User: The target is a DUF2769 domain-containing protein from an uncultured archaeon, or possibly one domain of it, and the design is an 85-residue minibinder.

Target: MPKEAQKTFEQNMEAMSKMTPAQMQDKIKDLNKICICVNCPTYIGTGESKLTFCAIGKSTIIKNYKGCLCPNCPVQKTLSLRWDSYCLKGSGKEQSGMK

Starting binder: SSEEELLRLAREVIREGRGEGEEEARELAEMYRGISLEDIRRSFRRALEKLRIVREMPEISREHQRNVLAVAVALAKVILEAESQ

The predicted pose of the binder on its target:
Amino acid sequence: MPKEAQKTFEQNMEAMSKMTPAQMQDKIKDLNKICICVNCPTYIGTGESKLTFCAIGKSTIIKNYKGCLCPNCPVQKTLSLRWDSYCLKGSGKEQSGMK
Amino acid sequence: SSEEELLRLAREVIREGRGEGEEEARELAEMYRGISLEDIRRSFRRALEKLRIVREMPEISREHQRNVLAVAVALAKVILEAESQ
């Protein structure tokens, strides 16, 4: 299949809400492969080891904004996200106000 | 040796990035100002890994592959500028 319909942010969040913890761990592992947080000016040098803050929520380590790559990140497209600075402000779900 | 290989990879990435989001790469390079060169080198190696991964994934659009390339180009520019000084 050359191309499938892009899921909305809401559809992605609903699908993720139905995952078991093991399924979620696998999903995060896959997203980490394409996440570019490791190259982000705000991330580099902080000692943070987690990635994909857009899905897992705010970092407990990263404190100082120095720029954000998230709008251009493959994960942003994959999940149809529309925010930024997730490591400082919280996940897409949190920033959306969704429960 | 290891440093020479890093510089070779940086030059190769710059060449690959010609005409592929160069303006975006210039803007990105500015954000790296003030970060230690050692951290930039480490980040560059990780960017090359991300680039290889996304290029092998048909579900990742050309636009997003280009965005990942632009990150690698920006880091390569910082590395090459530092080595020329």
């Amino acid at each position: 299949m050359p191309k499938e319909a892009q899921k909305t942010f809401e559809q992605n969040m609903e699908a993720m809400s139905k995952m078991t913890p093991a399924q979620m761990q696998d999903k995060i592992k896959d997203l980490n492969k394409i996440c570019i947080c490791v190259n982000c000016p705000t991330y580099i040098g902080t000692g943070e080891s987690k990635l994909t803050f857009c899905a897992i929520g705010k970092s407990t380590i990263i404190k100082n904004y120095k720029g954000c790559l998230c709008p251009n990140c493959p994960v942003q497209k994959t999940l149809s996200l529309r925010w930024d600075s997730y490591c400082l402000k919280g996940s897409g779900k949190e920033q959306s106000g969704m429960k | 040796s290891s440093e020479e290989e890093l510089l070779r990879l940086a030059r190769e990435v710059i060449r690959e990035g010609r005409g592929e989001g160069e303006e975006e790469a210039r803007e990105l390079a500015e954000m790296y100002r003030g970060i230690s060169l050692e951290d930039i080198r480490r980040s560059f190696r990780r960017a090359l890994e991300k680039l290889r991964i996304v290029r092998e994934m048909p579900e990742i659009s050309r636009e997003h592959q280009r965005n990942v390339l632009a990150v690698a180009v920006a880091l390569a520019k910082v590395i090459l500028e530092a080595e020329s000084q």

Where is the site?

Reply: It spans the target's N32 to G45, with L51 and a second stretch from K66 to T78, mixing helices and loops. All structures and binding outcomes here are computed, not measured. Each variant is compared with the baseline, the best design so far.

User: Good or bad for binding: A47->F in the binder's helix 3?

Reply: Bad, by a large predicted margin. A47 only grazes the target's N39, and with phenylalanine the binder cannot be placed reliably. The ring probably has too little room. The starting design remains the baseline.

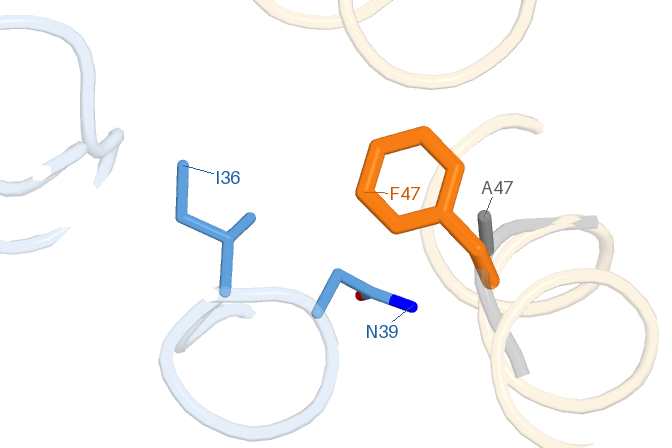
A47->F near the target's I36 and N39, with the old side chain gray, the new one orange and target residues blue. In every panel, a dashed line is a polar contact in that particular model; the text goes by what most predictions agree on, which may be fewer bonds.

User: What does H64->Q, in helix 4, do to affinity?

Reply: It raises predicted affinity. Histidine rests against the target's P74 and K77. Glutamine keeps the K77 contact and hydrogen bonds to the backbone of P74, which its flexible amide may reach more easily. The binder's V71 also gains the target's L69, while binder N67 loses a hydrogen bond to target N72. This becomes the baseline.

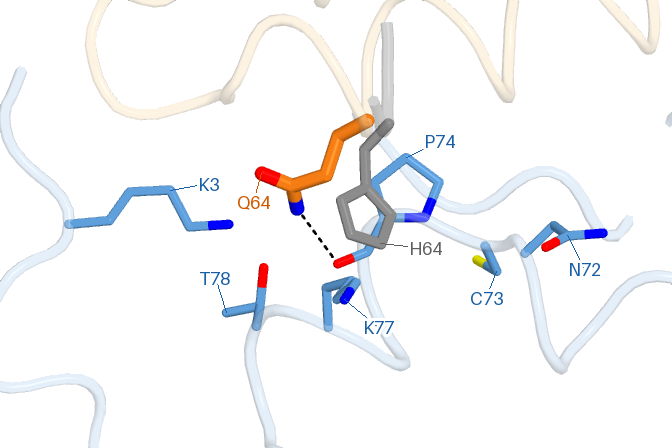
H64->Q with the target's N72, P74, K77 and T78.

User: Would you keep the A76->G variant or drop it?

Reply: Either way; predicted binding hardly shifts. Neither residue at this helix 4 position has a lasting contact with the target. The baseline keeps alanine.

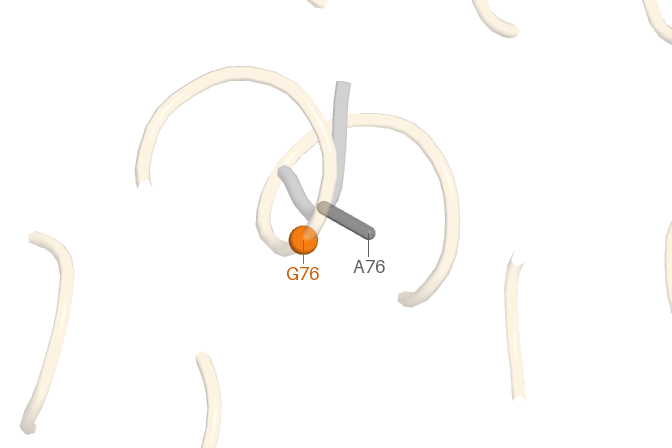
A76->G, with no target residue close enough to draw.

User: Is G17->A, in helix 1, good or bad?

Reply: Neither, in the prediction. Alanine generally suits a helix better, but both residues stay clear of the target. The binder's N67 regains its hydrogen bond to the backbone of target N72, with no evident benefit. The baseline stands.

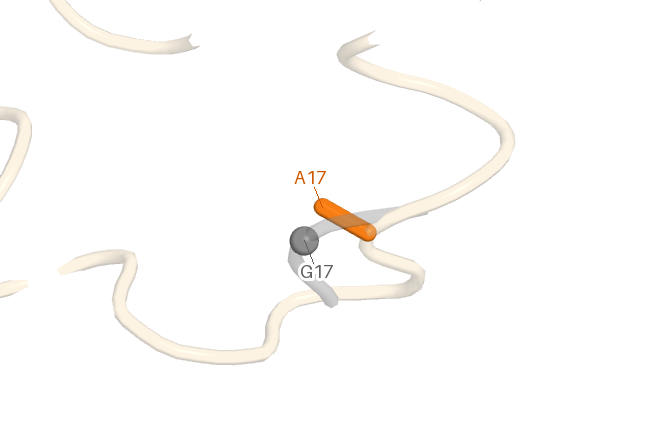
G17->A, with no target residue within drawing range.

User: What do E63->K, Q64->R and L75->Y, all in helix 4, do to affinity?

Reply: They sharply reduce predicted affinity. In the baseline, E63 has no regular partner, Q64 meets the target's P74 and K77, and L75 lies against its N39. The variant has no dependable binding geometry. Added positive charge near K77 or crowding by tyrosine could be responsible, but the effects cannot be separated. None is retained.

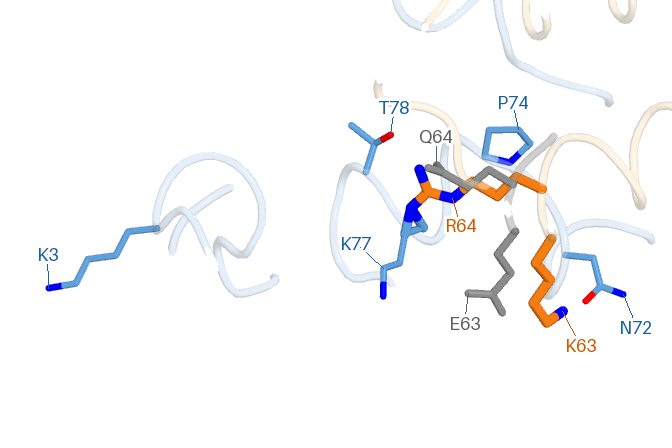
Q64->R and E63->K with the target's N72, P74, K77 and T78.

User: Keep or drop D39->L, in helix 3?

Reply: Either way; modelled binding is about the same. Aspartate touches the target's I44, and leucine reaches both I44 and G45. Meanwhile binder S43 loses contacts with target V38 and I44, and binder K50 stops resting against target C35, perhaps offsetting the gain. Aspartate stays.

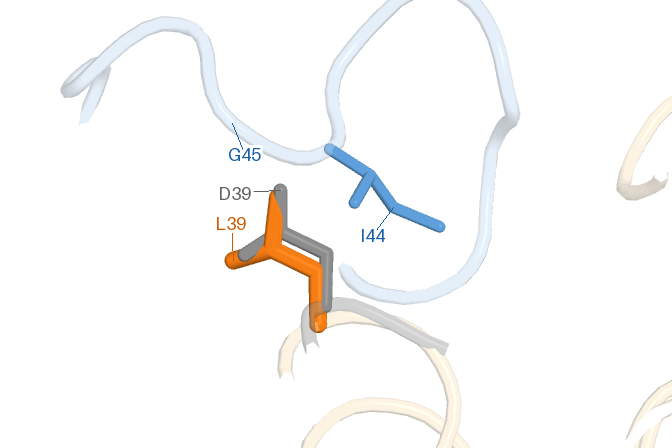
D39->L beside the target's I44 and G45.

User: Good or bad: S43->R and I53->E in helix 3, with P58->M in the following loop?

Reply: Very bad for predicted binding. The binder's S43 hydrogen bonds to the target's V38 and N39, I53 brushes its K33 and I34, and P58 makes a backbone hydrogen bond with its M1. After the substitutions, no credible complex emerges. Arginine may be too long for the serine's place, though any of the three could be at fault. The baseline is unchanged.

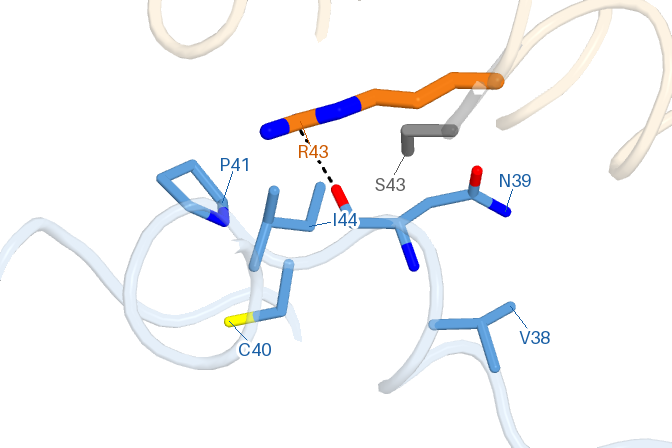
S43->R with the target's V38, N39, P41 and I44.

User: How does Y32->S, in helix 2, affect affinity?

Reply: It reduces predicted affinity. Tyrosine lies across the target's P41 and I44 and hydrogen bonds to the backbone of its N39. Serine only skims P41, apparently too short to do either job. The binder's L28 picks up target P41 and L69 without making up the loss. Tyrosine stays.

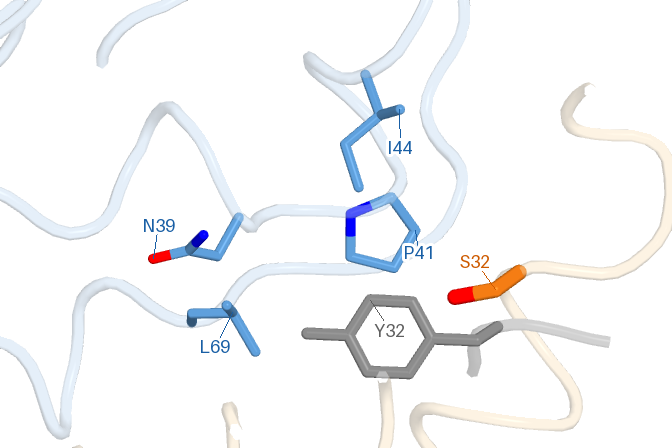
Y32->S with the target's N39, P41, I44 and L69.

User: Would you keep a variant with G17->A, I60->M and V73->A?

Reply: Keep it; predicted binding improves. In the loop before helix 4, I60 hardly reaches the target's I34, whereas the longer methionine settles against it. Binder positions 17 and 73 remain off the interface. Elsewhere, binder E24 gains a hydrogen bond to target N72, K50 meets target I36 and V54 meets target P74, while S43 loses target I44.

Since G17->A alone made little difference, methionine's hydrophobic contact is a plausible cause, but it is not isolated. All three enter the baseline.

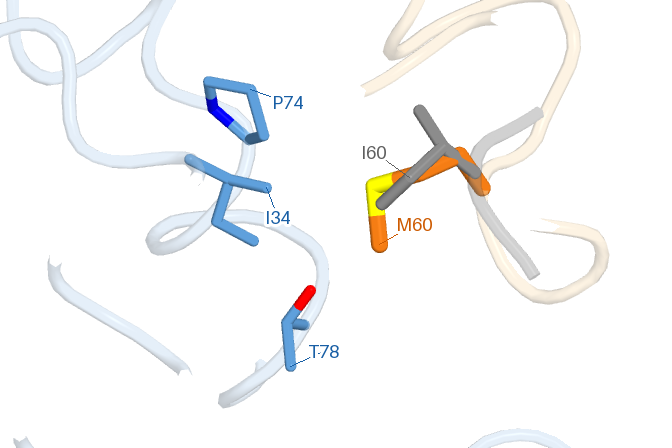
I60->M with the target's I34, P74 and T78.

User: Good or bad for binding: Y32->R?

Reply: Bad, with a large predicted loss. Arginine holds none of tyrosine's contacts with the target's N39, P41 and I44. The binder also shifts: its M31 trades target P41 for K66, and its E24 and V54 lose their partners. As with serine, the likely lesson is that this nonpolar patch prefers a broad ring. The baseline keeps Y32.

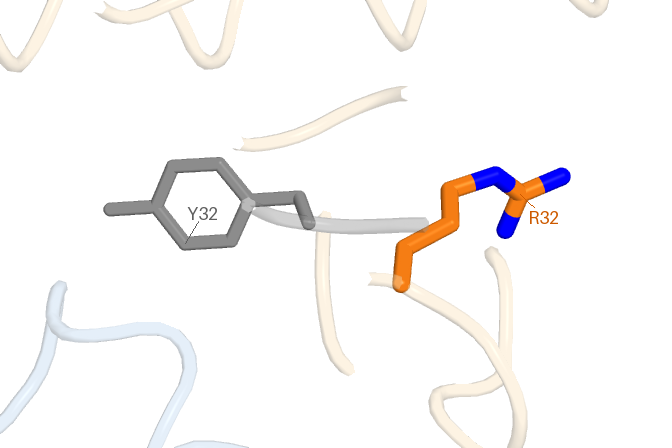
Y32->R, with the old binder laid onto the new pose and no target residue near enough to draw.

User: What do R46->L and A47->S in helix 3, plus K77->R in helix 4, do to affinity?

Reply: They leave predicted affinity roughly alone. Leucine touches the target's V38 as arginine does, suggesting that this contact needs no charge. Serine, like alanine, grazes target N39, and the binder's position 77 stays out of contact. None is carried forward.

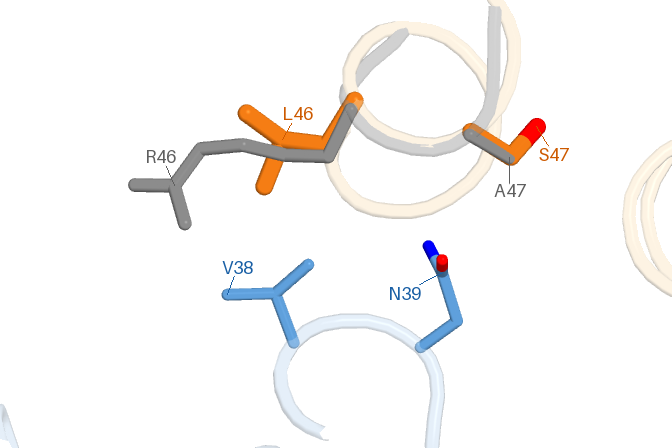
R46->L and A47->S beside the target's V38 and N39.

User: Keep or drop A47->S by itself?

Reply: Either way; computed binding holds steady. The light touch on the target's N39 persists. Given the phenylalanine result, small size seems to matter more here than polarity. Alanine stays.

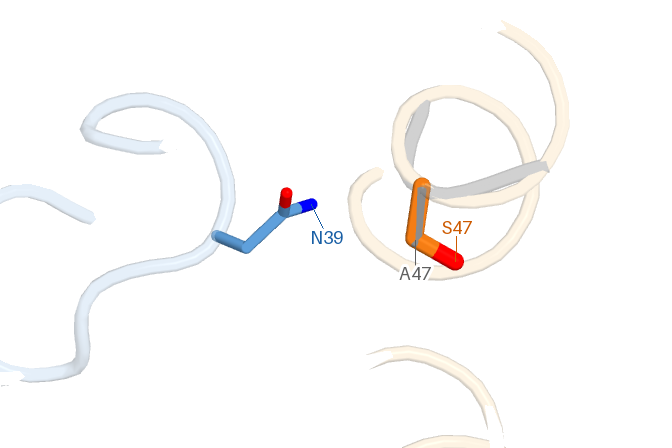
A47->S beside the target's N39.

User: Is E23->A, in helix 2, good or bad?

Reply: Neither, as predicted. Neither side chain engages the target, so removing the charge costs no contact. The baseline keeps glutamate.

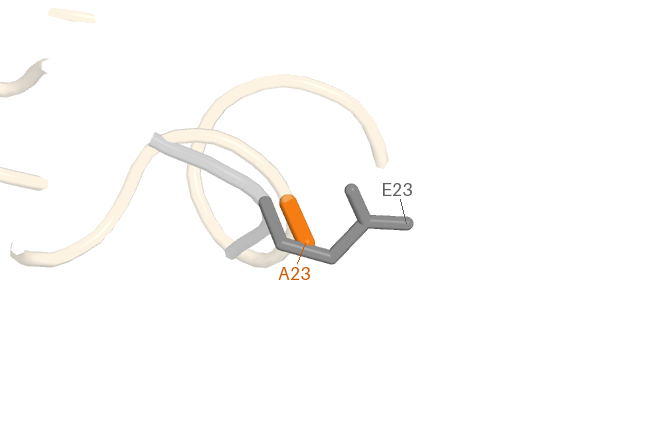
E23->A, with no target residue close enough to show.

User: What happens to affinity with L28->M, S43->K and V71->I?

Reply: Predicted affinity falls steeply. In helix 2, methionine sits more fully against the target's L69 and N72. In helix 4, isoleucine adds target I36 to valine's N39 and L69. Lysine reaches target V38 and I44 and keeps the backbone hydrogen bond to N39, but loses serine's side-chain bond to it. Binder E24 also loses target N72, and K50 loses target I36.

The extra bulk may disturb the fit despite the new contacts, though no single substitution can be blamed. The baseline stands.

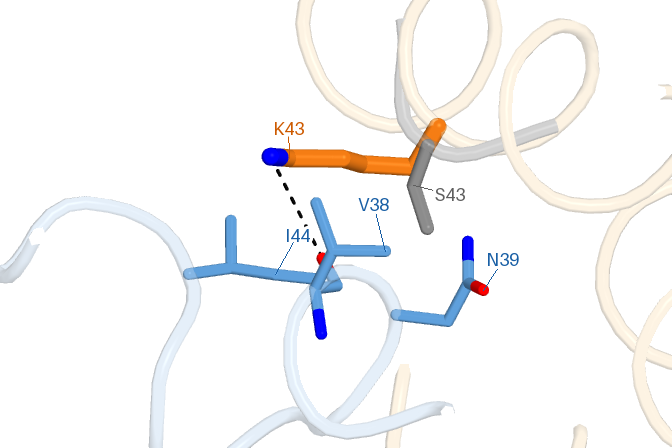
S43->K with the target's V38, N39 and I44.

User: Would you keep K50->F and V54->T in helix 3, combined with L75->P?

Reply: Drop them; predicted binding suffers badly. The binder's K50 hydrogen bonds to the backbone of the target's N32, K33 and C35, V54 touches its I34 and P74, and L75 touches its N39. The variant finds no trustworthy position on the target. Phenylalanine cannot donate those bonds, threonine makes a hydrophobic contact more polar, and proline tends to break helices, so each may contribute.

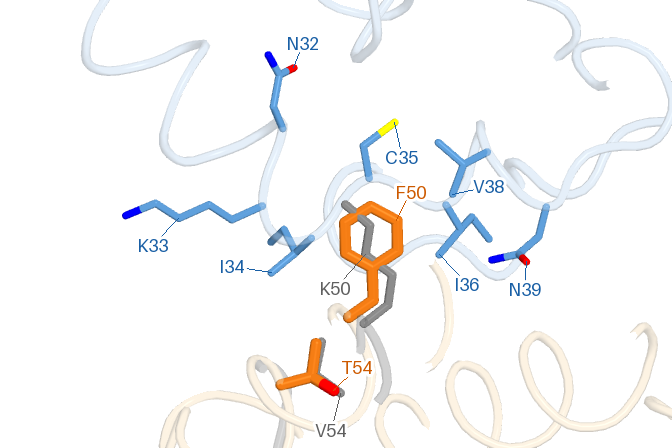
K50->F and V54->T with the target's N32 to I36, V38 and N39.

User: Good or bad: L28->M, S43->N and K50->M?

Reply: Bad, and the predicted drop is large. M28 again lies against the target's L69 and N72. Asparagine touches target I44 but loses serine's hydrogen bonds to N39. M50 keeps contact with target I34 and I36, yet has no amino group to bond to the backbone. Binder V54 and L75 lose their contacts too. The missing hydrogen bonds are a likely explanation, with the blame unresolved among the substitutions. None is kept.

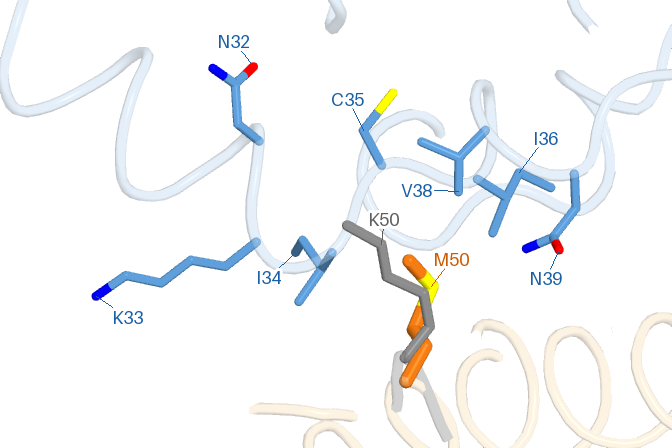
K50->M with the target's N32 to I36, V38 and N39.

User: What does E56->S, in helix 3, do to affinity?

Reply: It leaves predicted affinity about where it is. Neither residue has a persistent target contact. The baseline retains E56.

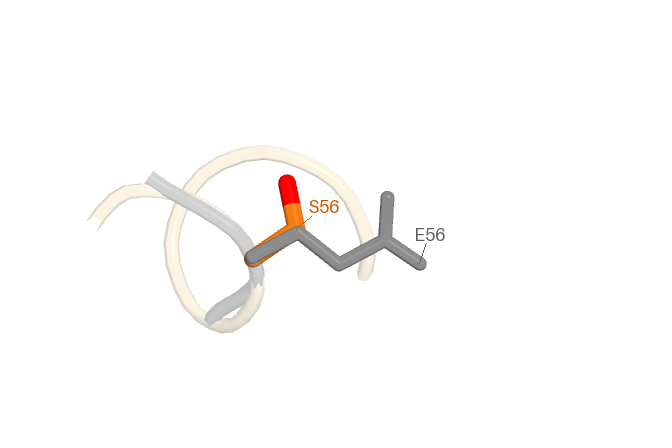
E56->S, with no target residue in drawing range.

User: Keep or drop Q65->E, in helix 4?

Reply: Either way; expected binding is much the same. Both residues stay off the target, and although binder V54 loses target P74, that has no evident cost. Glutamine stays.

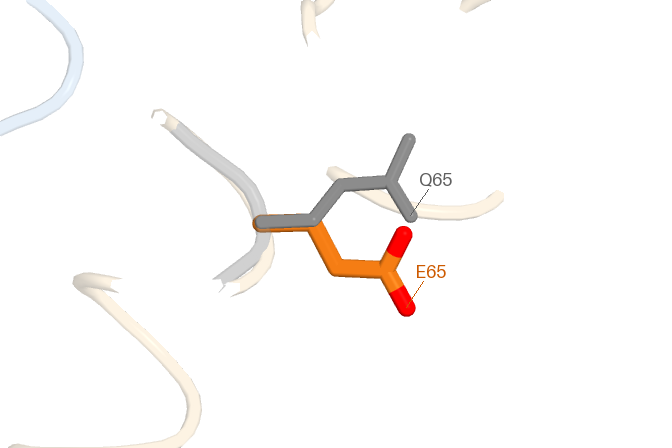
Q65->E, with no target residue near enough to show.

User: Which design is best overall?

Reply: The one carrying G17->A, I60->M, H64->Q and V73->A. It is predicted to bind better than the start, with a confidently modelled interface. In that model, binder Q64 also hydrogen bonds to target T78, and binder E63 forms a salt bridge with target K77.

Final binder: SSEEELLRLAREVIREARGEGEEEARELAEMYRGISLEDIRRSFRRALEKLRIVREMPEMSREQQRNVLAVAAALAKVILEAESQ

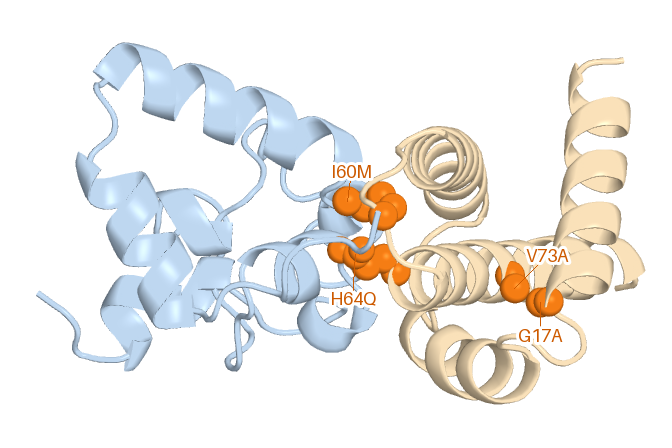
The final complex, with the target pale blue, the binder pale orange and side chains that differ from the start as orange spheres.

User: So what does this target want from a binder?

Reply: The predictions favor tyrosine at binder position 32, covering the target's P41 and I44 and bonding to the backbone of its N39, and glutamine at 64, bonding to the backbone of target P74. They also support lysine at 50 for the target backbone around K33, serine at 43 for target N39, and methionine at 60 against target I34, although those positions change only in combinations. Hydrophobic binder residues M31, I35, V54, M57, V68, V71 and L75 fill out the interface. Position 47 appears to need a small side chain, while 39 and 46 tolerate leucine.

The predictions argue against serine or arginine at 32, a bulky ring at 47, and combinations that enlarge S43, remove K50's amino group or put positive charges at 63 and 64. Single substitutions away from the interface change little, and extra contacts alone do not guarantee better predicted binding.